The target is immunity protein 51 of a polymorphic toxin system from Actinomycetes.

Target sequence: MVTEADFAAFTAVSLVQGSTSNSVIFSPGGSTDRHTLGVFAEAGLEGGGYDWQGAVHALALDRDEDLPNRFRFDSEAGMFCAYGTDLAALHAVAGLVEELIADEALLRASLVKAGEKDLLD

Starting nanobody, numbered sequentially along the chain: QVQLVESGGGLVQAGGSLRLSCGASGTTFNIFYMGWYRQASGKQRELVASIVNNGKTNYADSVKGRFTISRDNAKNTVYLQMNSLKPEDTAVYYCKAFTHEDGPIRSYWGQGTQVTVSS

Co-folded model of the target and the binder:
């Protein structure tokens, strides 16, 4: 059973608990993700929250087609956000963000797929 | 409605220090994220530093080691201690906050405070 404690190990991503739902958030532009800006620029993107949403969405579909049905996106330009009541799904999403930060080739491939699937703004 | 008011900006010589403050008012909602962004003339607004209510912080590479973000939850106030200032730190500094109660998050911007670092 996934609990809030299971999110503590993530470096860039945080869990925020609300009264009826929880959110996974990530604010791009800091030292943990700065190295990815070149990858977004190759795709003509600024690397904001909407761009991260597209990459995460594409990767989630590749890994588990049902995963995007278990939460909702709520990103904006300055923040990636996924929310819902299913902590296991949110934990999986958090893991995908951390993988994309750590693996530029995976991020590049995911952005290509996001473009093909019309998941980018 | 939430209102964010920045203070502490000004003119300072390179190598000097400033401390910015941002107070939030007008809400009983949990403010789970507060952060500082800056916009230099002719450039896009960029993240400087952020802090989540669990204490986790995030910094832009250009300021890491020189700037420190902190918050006082009792006052709904976030601070940015800026040390070893450089002319390239010159910008309008904006406070941003996110609130979460139920469902979608909401965000708010302050009006900004000018920081000018002379060489």
């Amino acid at each position: 059973m996934v609990t809030e404690a299971d999110f503590a190990a993530f470096t860039a991503v945080s869990l925020v608990q609300g009264s009826t739902s929880n959110s996974v958030i990530f604010s791009p532009g800091g030292s943990t993700d700065r190295h990815t800006l070149g990858v977004f620029a190759e795709a003509g993107l600024e690397g904001g929250g909407y761009d991260w949403q597209g990459a995460v969405h594409a990767l989630a579909l590749d890994r588990d087609e049902d995963l995007p049905n278990r939460f909702r996106f709520d990103s904006e330009a300055g923040m990636f956000c996924a929310y819902g009541t299913d902590l296991a799904a949110l934990h999986a999403v958090a893991g995908l963000v951390e993988e994309l930060i750590a693996d530029e080739a995976l991020l590049r491939a995911s952005l290509v797929k996001a473009g093909e699937k019309d998941l980018l703004d | 409605q939430v209102q964010l008011v920045e203070s502490g900006g000004g003119l300072v010589q390179a190598g000097g220090s400033l401390r910015l403050s941002c107070g939030a008012s007008g809400t009983t909602f949990n403010i789970f994220y507060m952060g500082w962004y800056r916009q230099a003339s002719g450039k896009q607004r960029e993240l400087v530093a952020s802090i989540v209510n669990n204490g986790k912080t995030n910094y832009a590479d250009s300021v890491k080691g020189r700037f420190t973000i902190s918050r006082d939850n009792a006052k709904n106030t976030v601070y940015l201690q800026m040390n070893s200032l450089k002319p390239e730190d010159t910008a309008v500094y904006y406070c941003k906050a996110f609130t979460h109660e139920d469902g979608p998050i909401r965000s708010y911007w302050g009006q900004g405070t000018q920081v000018t670092v002379s060489s």

All structures and binding changes described here are a computer model's predictions, not laboratory observations.

The first round replaces two binder residues, Tyr59 to Leu and Asp102 to Arg, and the model suggests that the pair loosens binding relative to the starting design, our baseline. Tyr59 makes a backbone-to-backbone hydrogen bond with target Ser31, and Asp102 bonds to target Ser19. The variant cannot be placed reliably on the target, so its contacts are unknown and neither replacement can be singled out.

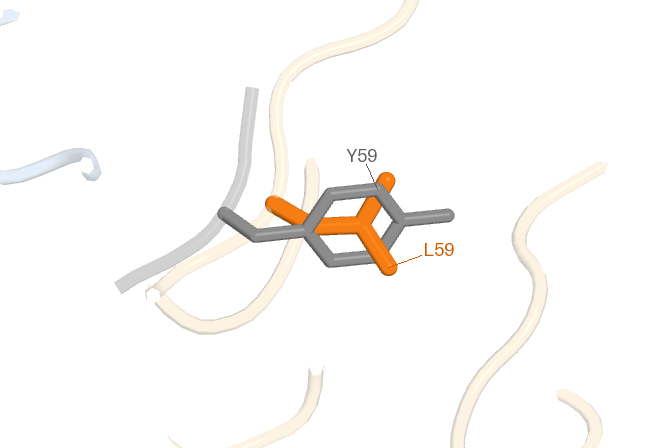
Tyr59 to Leu, with the old side chain gray and the new one orange; target residues, blue in these close-ups, are too distant to appear here. Each close-up shows one of several predicted models, with close polar atoms joined by dashes; the text follows the consensus of the predictions, so the two can differ.

Tyr59 to Gln, on its own, makes for a binder of about the same predicted strength. Glutamine keeps the bond with target Ser31, which runs through the backbone and probably has little need of the tyrosine ring. The baseline stays.

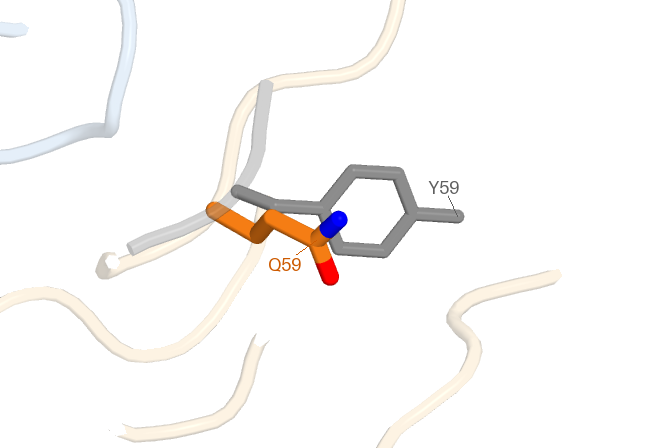
Tyr59 to Gln, with no target residue near enough to draw.

Asn58 to Leu with Ser107 to Ile is predicted to weaken binding greatly. In the baseline, Asn58 hydrogen-bonds to the backbone of target Ser27, and Ser107 to target Glu76. No trustworthy complex emerges for the variant, but neither greasy side chain could make those bonds, which may explain the loss.

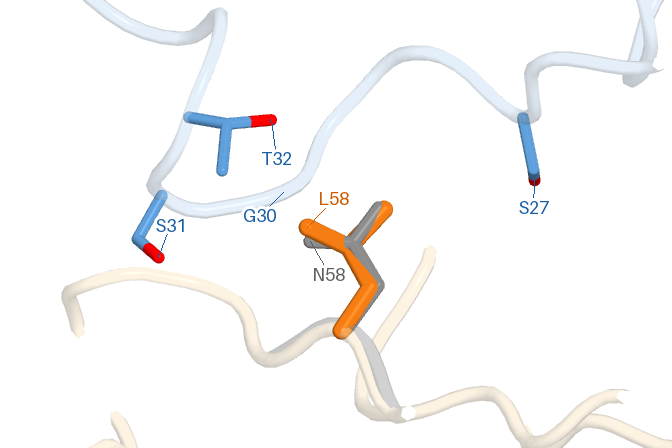
Asn58 to Leu, laid onto the earlier design's pose beside target Ser27, Gly30, Ser31 and Thr32.

The modeled complex suggests that His100 to Phe, in the binder's CDR3 loop, tightens binding. Histidine offers a hydrogen bond to target Ser23, whereas phenylalanine nestles against the target's Val16, Gln17, Gly18, Ser21, Asn22, Ser23 and Tyr83. Covering this patch with a nonpolar ring seems to be worth more than the polar bond. Binder Phe32 also reaches target Met79, and the backbone of binder Asp102 bonds to target Ser21. This design becomes the baseline.

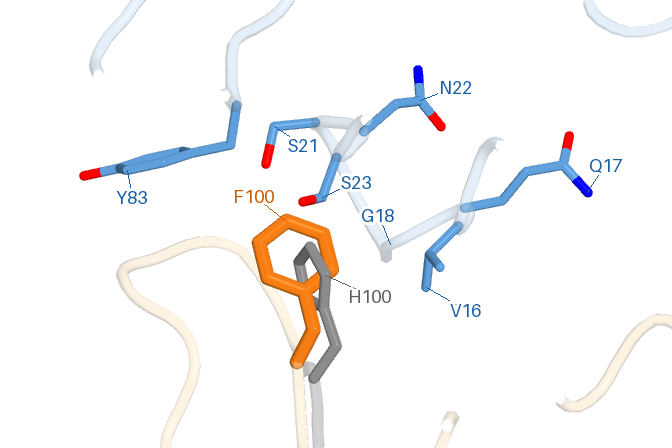
His100 to Phe among target Val16, Gln17, Gly18, Ser21, Asn22, Ser23 and Tyr83.

Pro104 to His makes for a far worse binder in the prediction. Proline only grazes target Asp74 and Tyr83, and the variant's position is uncertain, so contacts do not explain the drop. One possibility is that proline's rigid ring holds CDR3 in a shape its neighbors depend on.

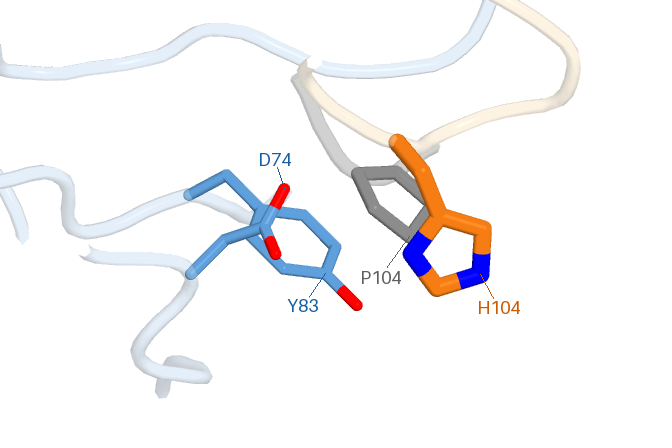
Pro104 to His near target Asp74 and Tyr83.

In the next round, Phe32 to Tyr in the binder's CDR1 is predicted to weaken binding sharply. Phenylalanine rests on a hydrophobic patch formed by target Val16, Ile25 and Met79, and with tyrosine the model finds no dependable fit. The only addition is a hydroxyl group, which may lack either room or a hydrogen-bonding partner there.

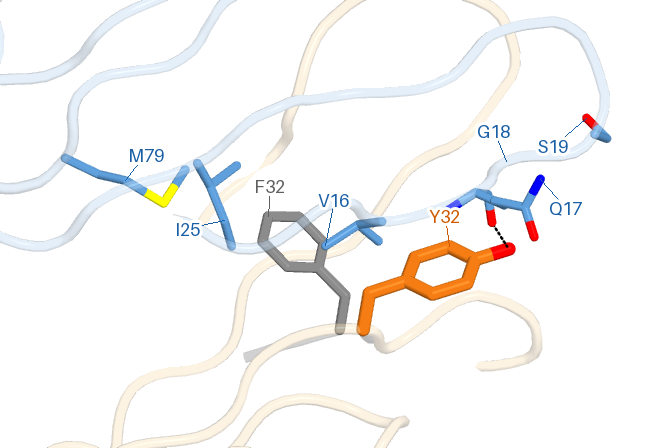
Phe32 to Tyr with target Val16, Gln17, Gly18, Ser19, Ile25 and Met79.

Modeling suggests that Asn58 to Asp together with Phe98 to Tyr tightens binding. Position 58 trades its bond to the backbone of target Ser27 for contact with target Gly30 and bonds to the backbone and side chain of target Ser31. Tyr98 keeps the ring against target Glu76 and Met79 and adds a hydrogen bond to that glutamate.

Elsewhere, binder Asn30 gains a bond to the backbone of target Gln17, and binder Ile105 meets target Met79, while the binder's Tyr33, Leu47 and Tyr59 lose contacts with target Ser27, Gly29 and Ser31, respectively. Both replacements add polar contacts with little change in shape, so either could be responsible. Both enter the baseline.

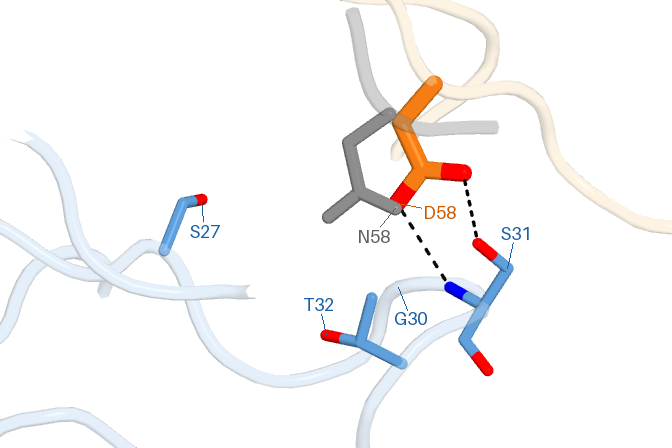
Asn58 to Asp beside target Ser27, Gly30, Ser31 and Thr32.

Ser107 to Gly makes for an essentially unchanged binder in the model. Serine's hydrogen bond to target Glu76 gives way to a glancing contact, and binder Tyr98 loses its bond to that residue too. These bonds appear dispensable, which cautions against crediting the previous gain to the Tyr98 hydroxyl. The baseline keeps serine.

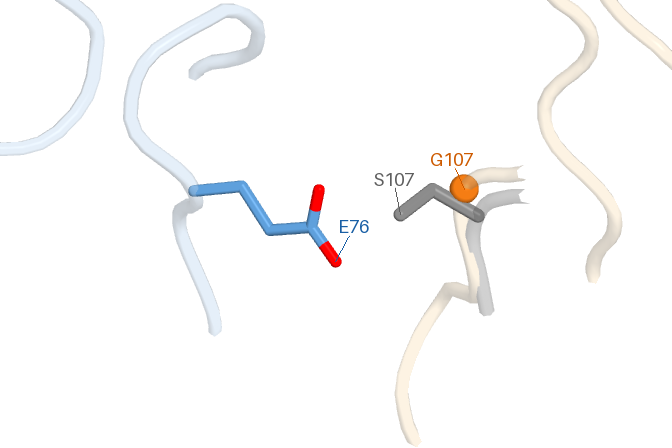
Ser107 to Gly next to target Glu76.

Thr57 to Ile with Ile105 to Leu is predicted to strengthen binding. Position 57 has no lasting contact with the target in either form. Leu105, like isoleucine, bonds through its backbone to target Asp74 and leans on target Met79 and Cys81. Farther off, binder Asp61 gains contact with target Arg34 and binder Glu101 bonds to target Ser19, while binder Asn30 lets go of target Gln17. The replaced residues' own contacts do not explain the gain, though a subtle change in seating might. The pair is carried forward.

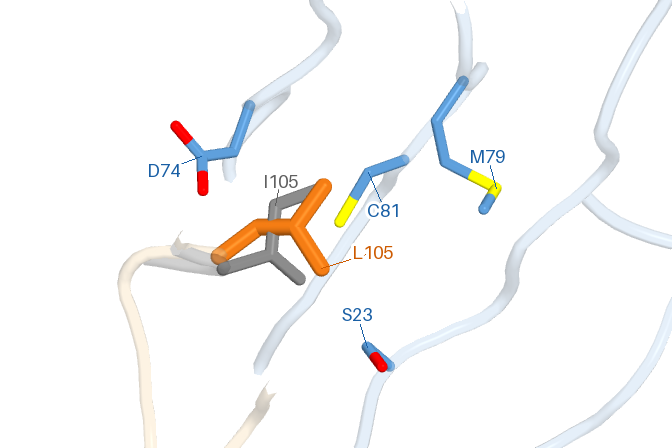
Ile105 to Leu with target Ser23, Asp74, Met79 and Cys81.

The model suggests that Phe32 to Trp with Lys56 to Tyr loosens binding severely, leaving no credible arrangement of the two proteins. Tryptophan may be too bulky for phenylalanine's place on target Val16, Ile25 and Met79. Tyrosine, meanwhile, is unlikely to reproduce lysine's hydrogen bonds to the backbone of target Phe10 and Val13. Either could account for the result.

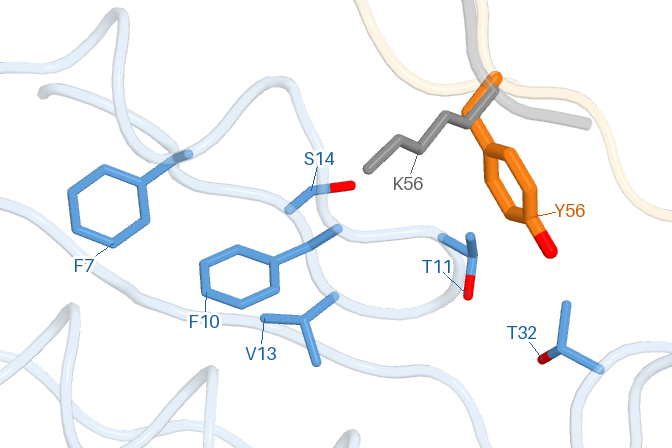
Lys56 to Tyr near target Phe7, Phe10, Thr11, Val13, Ser14 and Thr32.

Tyr98 to Ile makes for a much poorer predicted binder. Tyrosine lies against target Glu76 and Met79 and bonds to the glutamate, while the isoleucine variant has no well-defined placement. Since phenylalanine also serves here and the hydrogen bond seems optional, the likely loss is the flat aromatic ring, which a short, branched side chain cannot imitate.

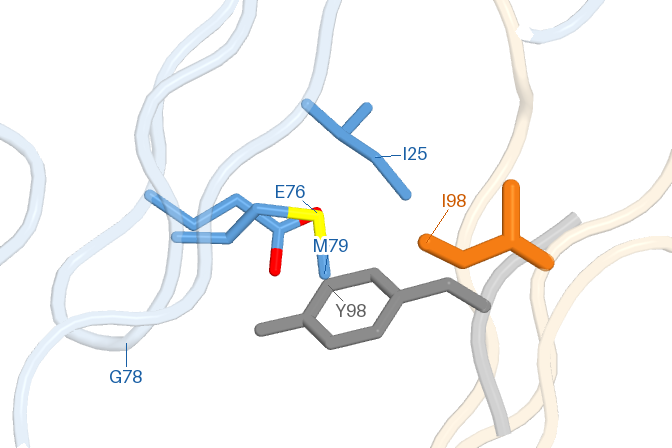
Tyr98 to Ile with target Ile25, Glu76, Gly78 and Met79.

Asp58 to Glu with Tyr59 to Phe is predicted to weaken binding. In the current baseline, Asp58 touches target Gly30 and bonds to target Ser31 and Thr32, close to the like-charged target Asp33, and Tyr59 again bonds to target Ser31. Glu58 keeps those bonds and adds one to the serine's side chain, while Phe59 retains only its backbone-to-backbone link with that serine. Such similar contacts leave the decline unexplained.

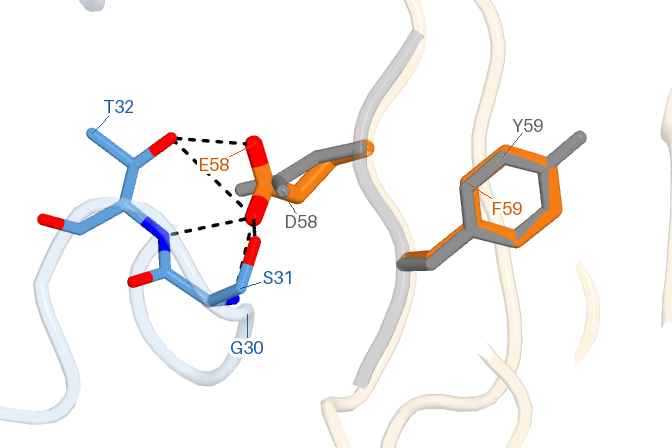
Asp58 to Glu and Tyr59 to Phe beside target Gly30, Ser31 and Thr32.

Modeling indicates that Tyr33 to Gly with Asp58 to Ile loosens binding drastically. Binder Tyr33 bonds to target Ser27 and sits against it and target Met79, and binder Asp58 bonds to the target's Ser31 and Thr32. The variant yields no reliable structure of the complex, but glycine removes the ring and isoleucine removes the hydrogen-bond acceptors, so both are plausible causes.

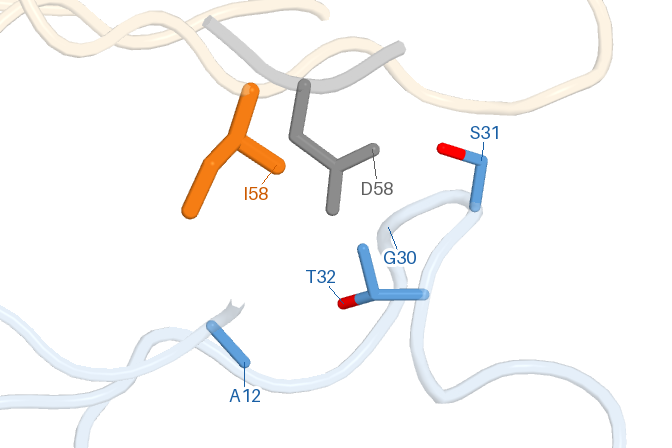
Asp58 to Ile near target Ala12, Gly30, Ser31 and Thr32.

Asn53 to Ile, in CDR2, makes for a worse binder by the model's estimate. Neither residue holds a steady contact with the target, yet binder Phe100 loses touch with target Gln17, and binder Leu105 with target Cys81. The effect looks indirect, perhaps a change in loop shape that shifts how the nanobody sits.

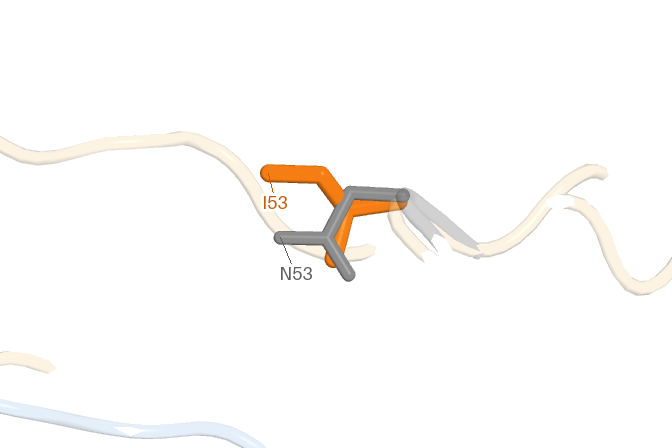
Asn53 to Ile, with no target residue close enough to show.

Phe32 to Met with Pro104 to Tyr is predicted to weaken binding by a wide margin. Methionine keeps contact with target Val16 but gives up target Ile25 and Met79, while Tyr104, like proline, only brushes target Asp74. Binder Asn54 loses its bond to target Ser14, and target Glu76 loses its salt bridge with binder Lys96 and its bond with binder Tyr98. Thinner hydrophobic packing and a less constrained CDR3 could both contribute.

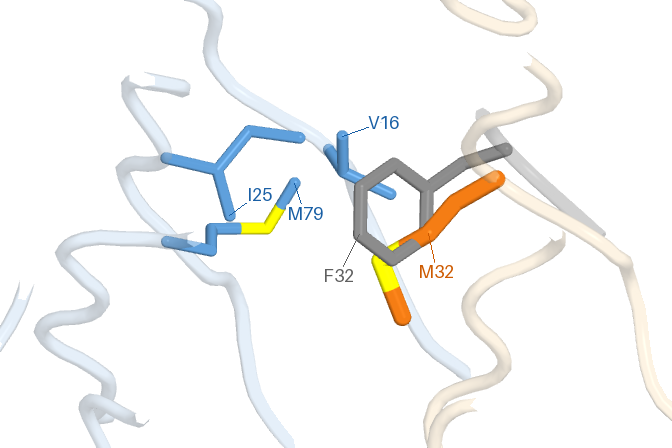
Phe32 to Met against target Val16, Ile25 and Met79.

The modeled complex suggests that Asp58 to Phe with Tyr59 to His loosens binding greatly. Phe58 rests on target Ala12 and Thr32 without any of aspartate's hydrogen bonds, and His59 hardly reaches target Ser31, to which tyrosine bonds. Binder Phe100 and Asp102 also lose contact with target Gln17 and Gly18, respectively. Nonpolar bulk seems a poor substitute for the polar network on this target loop, though the two replacements cannot be separated.

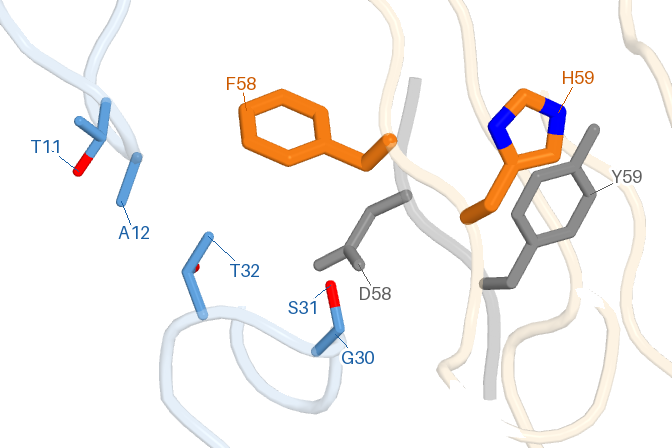
Asp58 to Phe and Tyr59 to His with target Thr11, Ala12, Gly30, Ser31 and Thr32.

Tyr33 to Phe with Leu105 to Pro makes for a far weaker predicted binder, one the model cannot seat convincingly. Phenylalanine lacks the hydroxyl that bonds to target Ser27. Proline has no backbone amide hydrogen, so it may break leucine's backbone bond to target Asp74, as well as disturbing the fit against target Met79 and Cys81. Which matters more is unresolved.

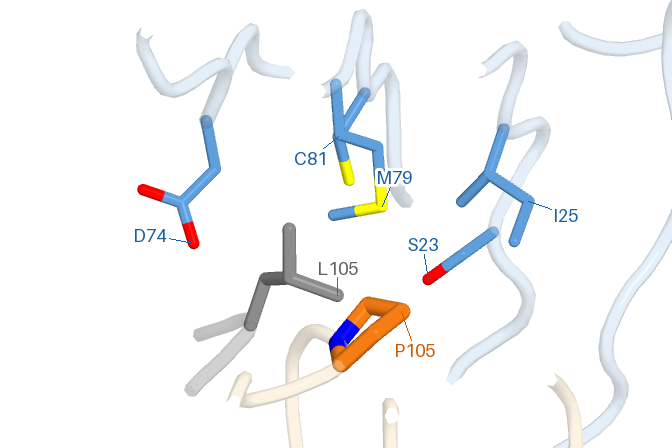
Leu105 to Pro with target Ser23, Ile25, Asp74, Met79 and Cys81.

Phe32 to Thr is predicted to weaken binding. The smaller side chain reaches target Val16 but no longer target Ile25 or Met79. The binder's Lys56, Phe100 and Glu101 also lose contacts with target Val13, Tyr83 and Ser19, respectively. This single replacement supports the idea that the hydrophobic patch needs to be covered fully.

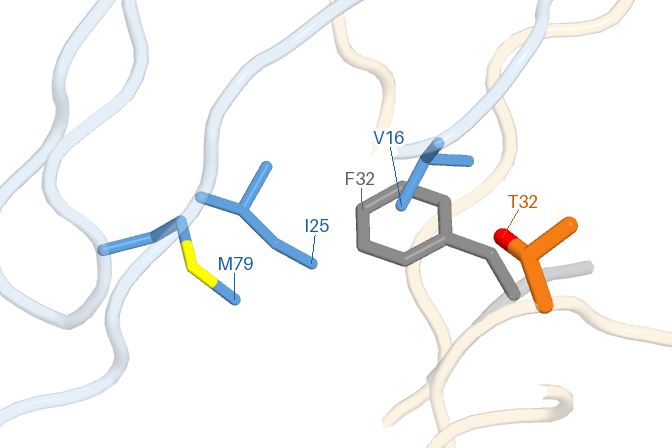
Phe32 to Thr against target Val16, Ile25 and Met79.

The modeled complex suggests that Leu105 to Asn leaves binding about where it is. Asparagine gives up leucine's packing against target Met79 and Cys81, but keeps the backbone bond to target Asp74 and adds a side-chain bond to it. Binder Asp102 takes over from Glu101 in bonding to target Ser19, and binder Pro104 settles against target Tyr83. The gains apparently offset the losses, and the baseline keeps leucine.

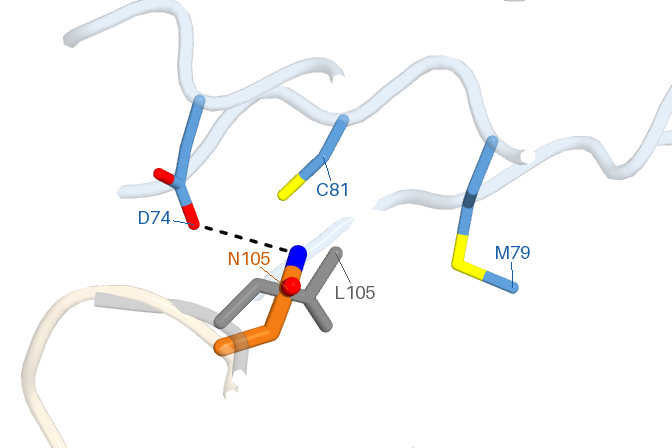
Leu105 to Asn with target Asp74, Met79 and Cys81.

The best design overall carries Thr57 to Ile, Asn58 to Asp, Phe98 to Tyr, His100 to Phe and Ile105 to Leu. It is predicted to bind far better than the starting nanobody, and its interface is modeled with confidence.

Final sequence: QVQLVESGGGLVQAGGSLRLSCGASGTTFNIFYMGWYRQASGKQRELVASIVNNGKIDYADSVKGRFTISRDNAKNTVYLQMNSLKPEDTAVYYCKAYTFEDGPLRSYWGQGTQVTVSS

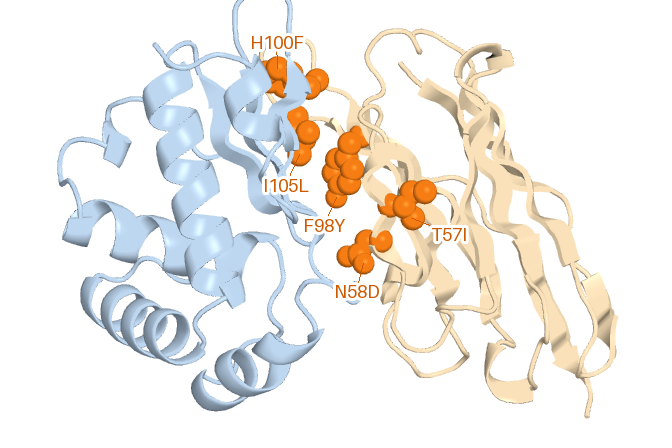
The whole final complex, with the target pale blue, the binder pale orange and the side chains that differ from the start as orange spheres.

Against this target, the predictions favor a binder built around aromatic rings. Phe32 covers target Val16, Ile25 and Met79, Phe100 fills the patch around target Val16, Ser23 and Tyr83, and a ring at position 98 lies on target Glu76 and Met79. Polar contacts surround them, with Asp58 bonding to target Ser31 and Thr32, Tyr33 to target Ser27, and Lys56 to the backbone of target Phe10 and Val13, although the evidence for these positions comes only from paired replacements. Binder position 105 accepts leucine, isoleucine or asparagine, all of which keep the backbone bond to target Asp74. Position 59 tolerates glutamine, and position 107 glycine.

The predictions argue against shrinking, enlarging or adding a hydroxyl to the binder's Phe32, removing the ring at 98, putting a hydrophobic side chain at 58 or, more tentatively, placing proline at 105. They also favor keeping the binder's Asn53 and Pro104, which seem to matter despite making little or no contact with the target.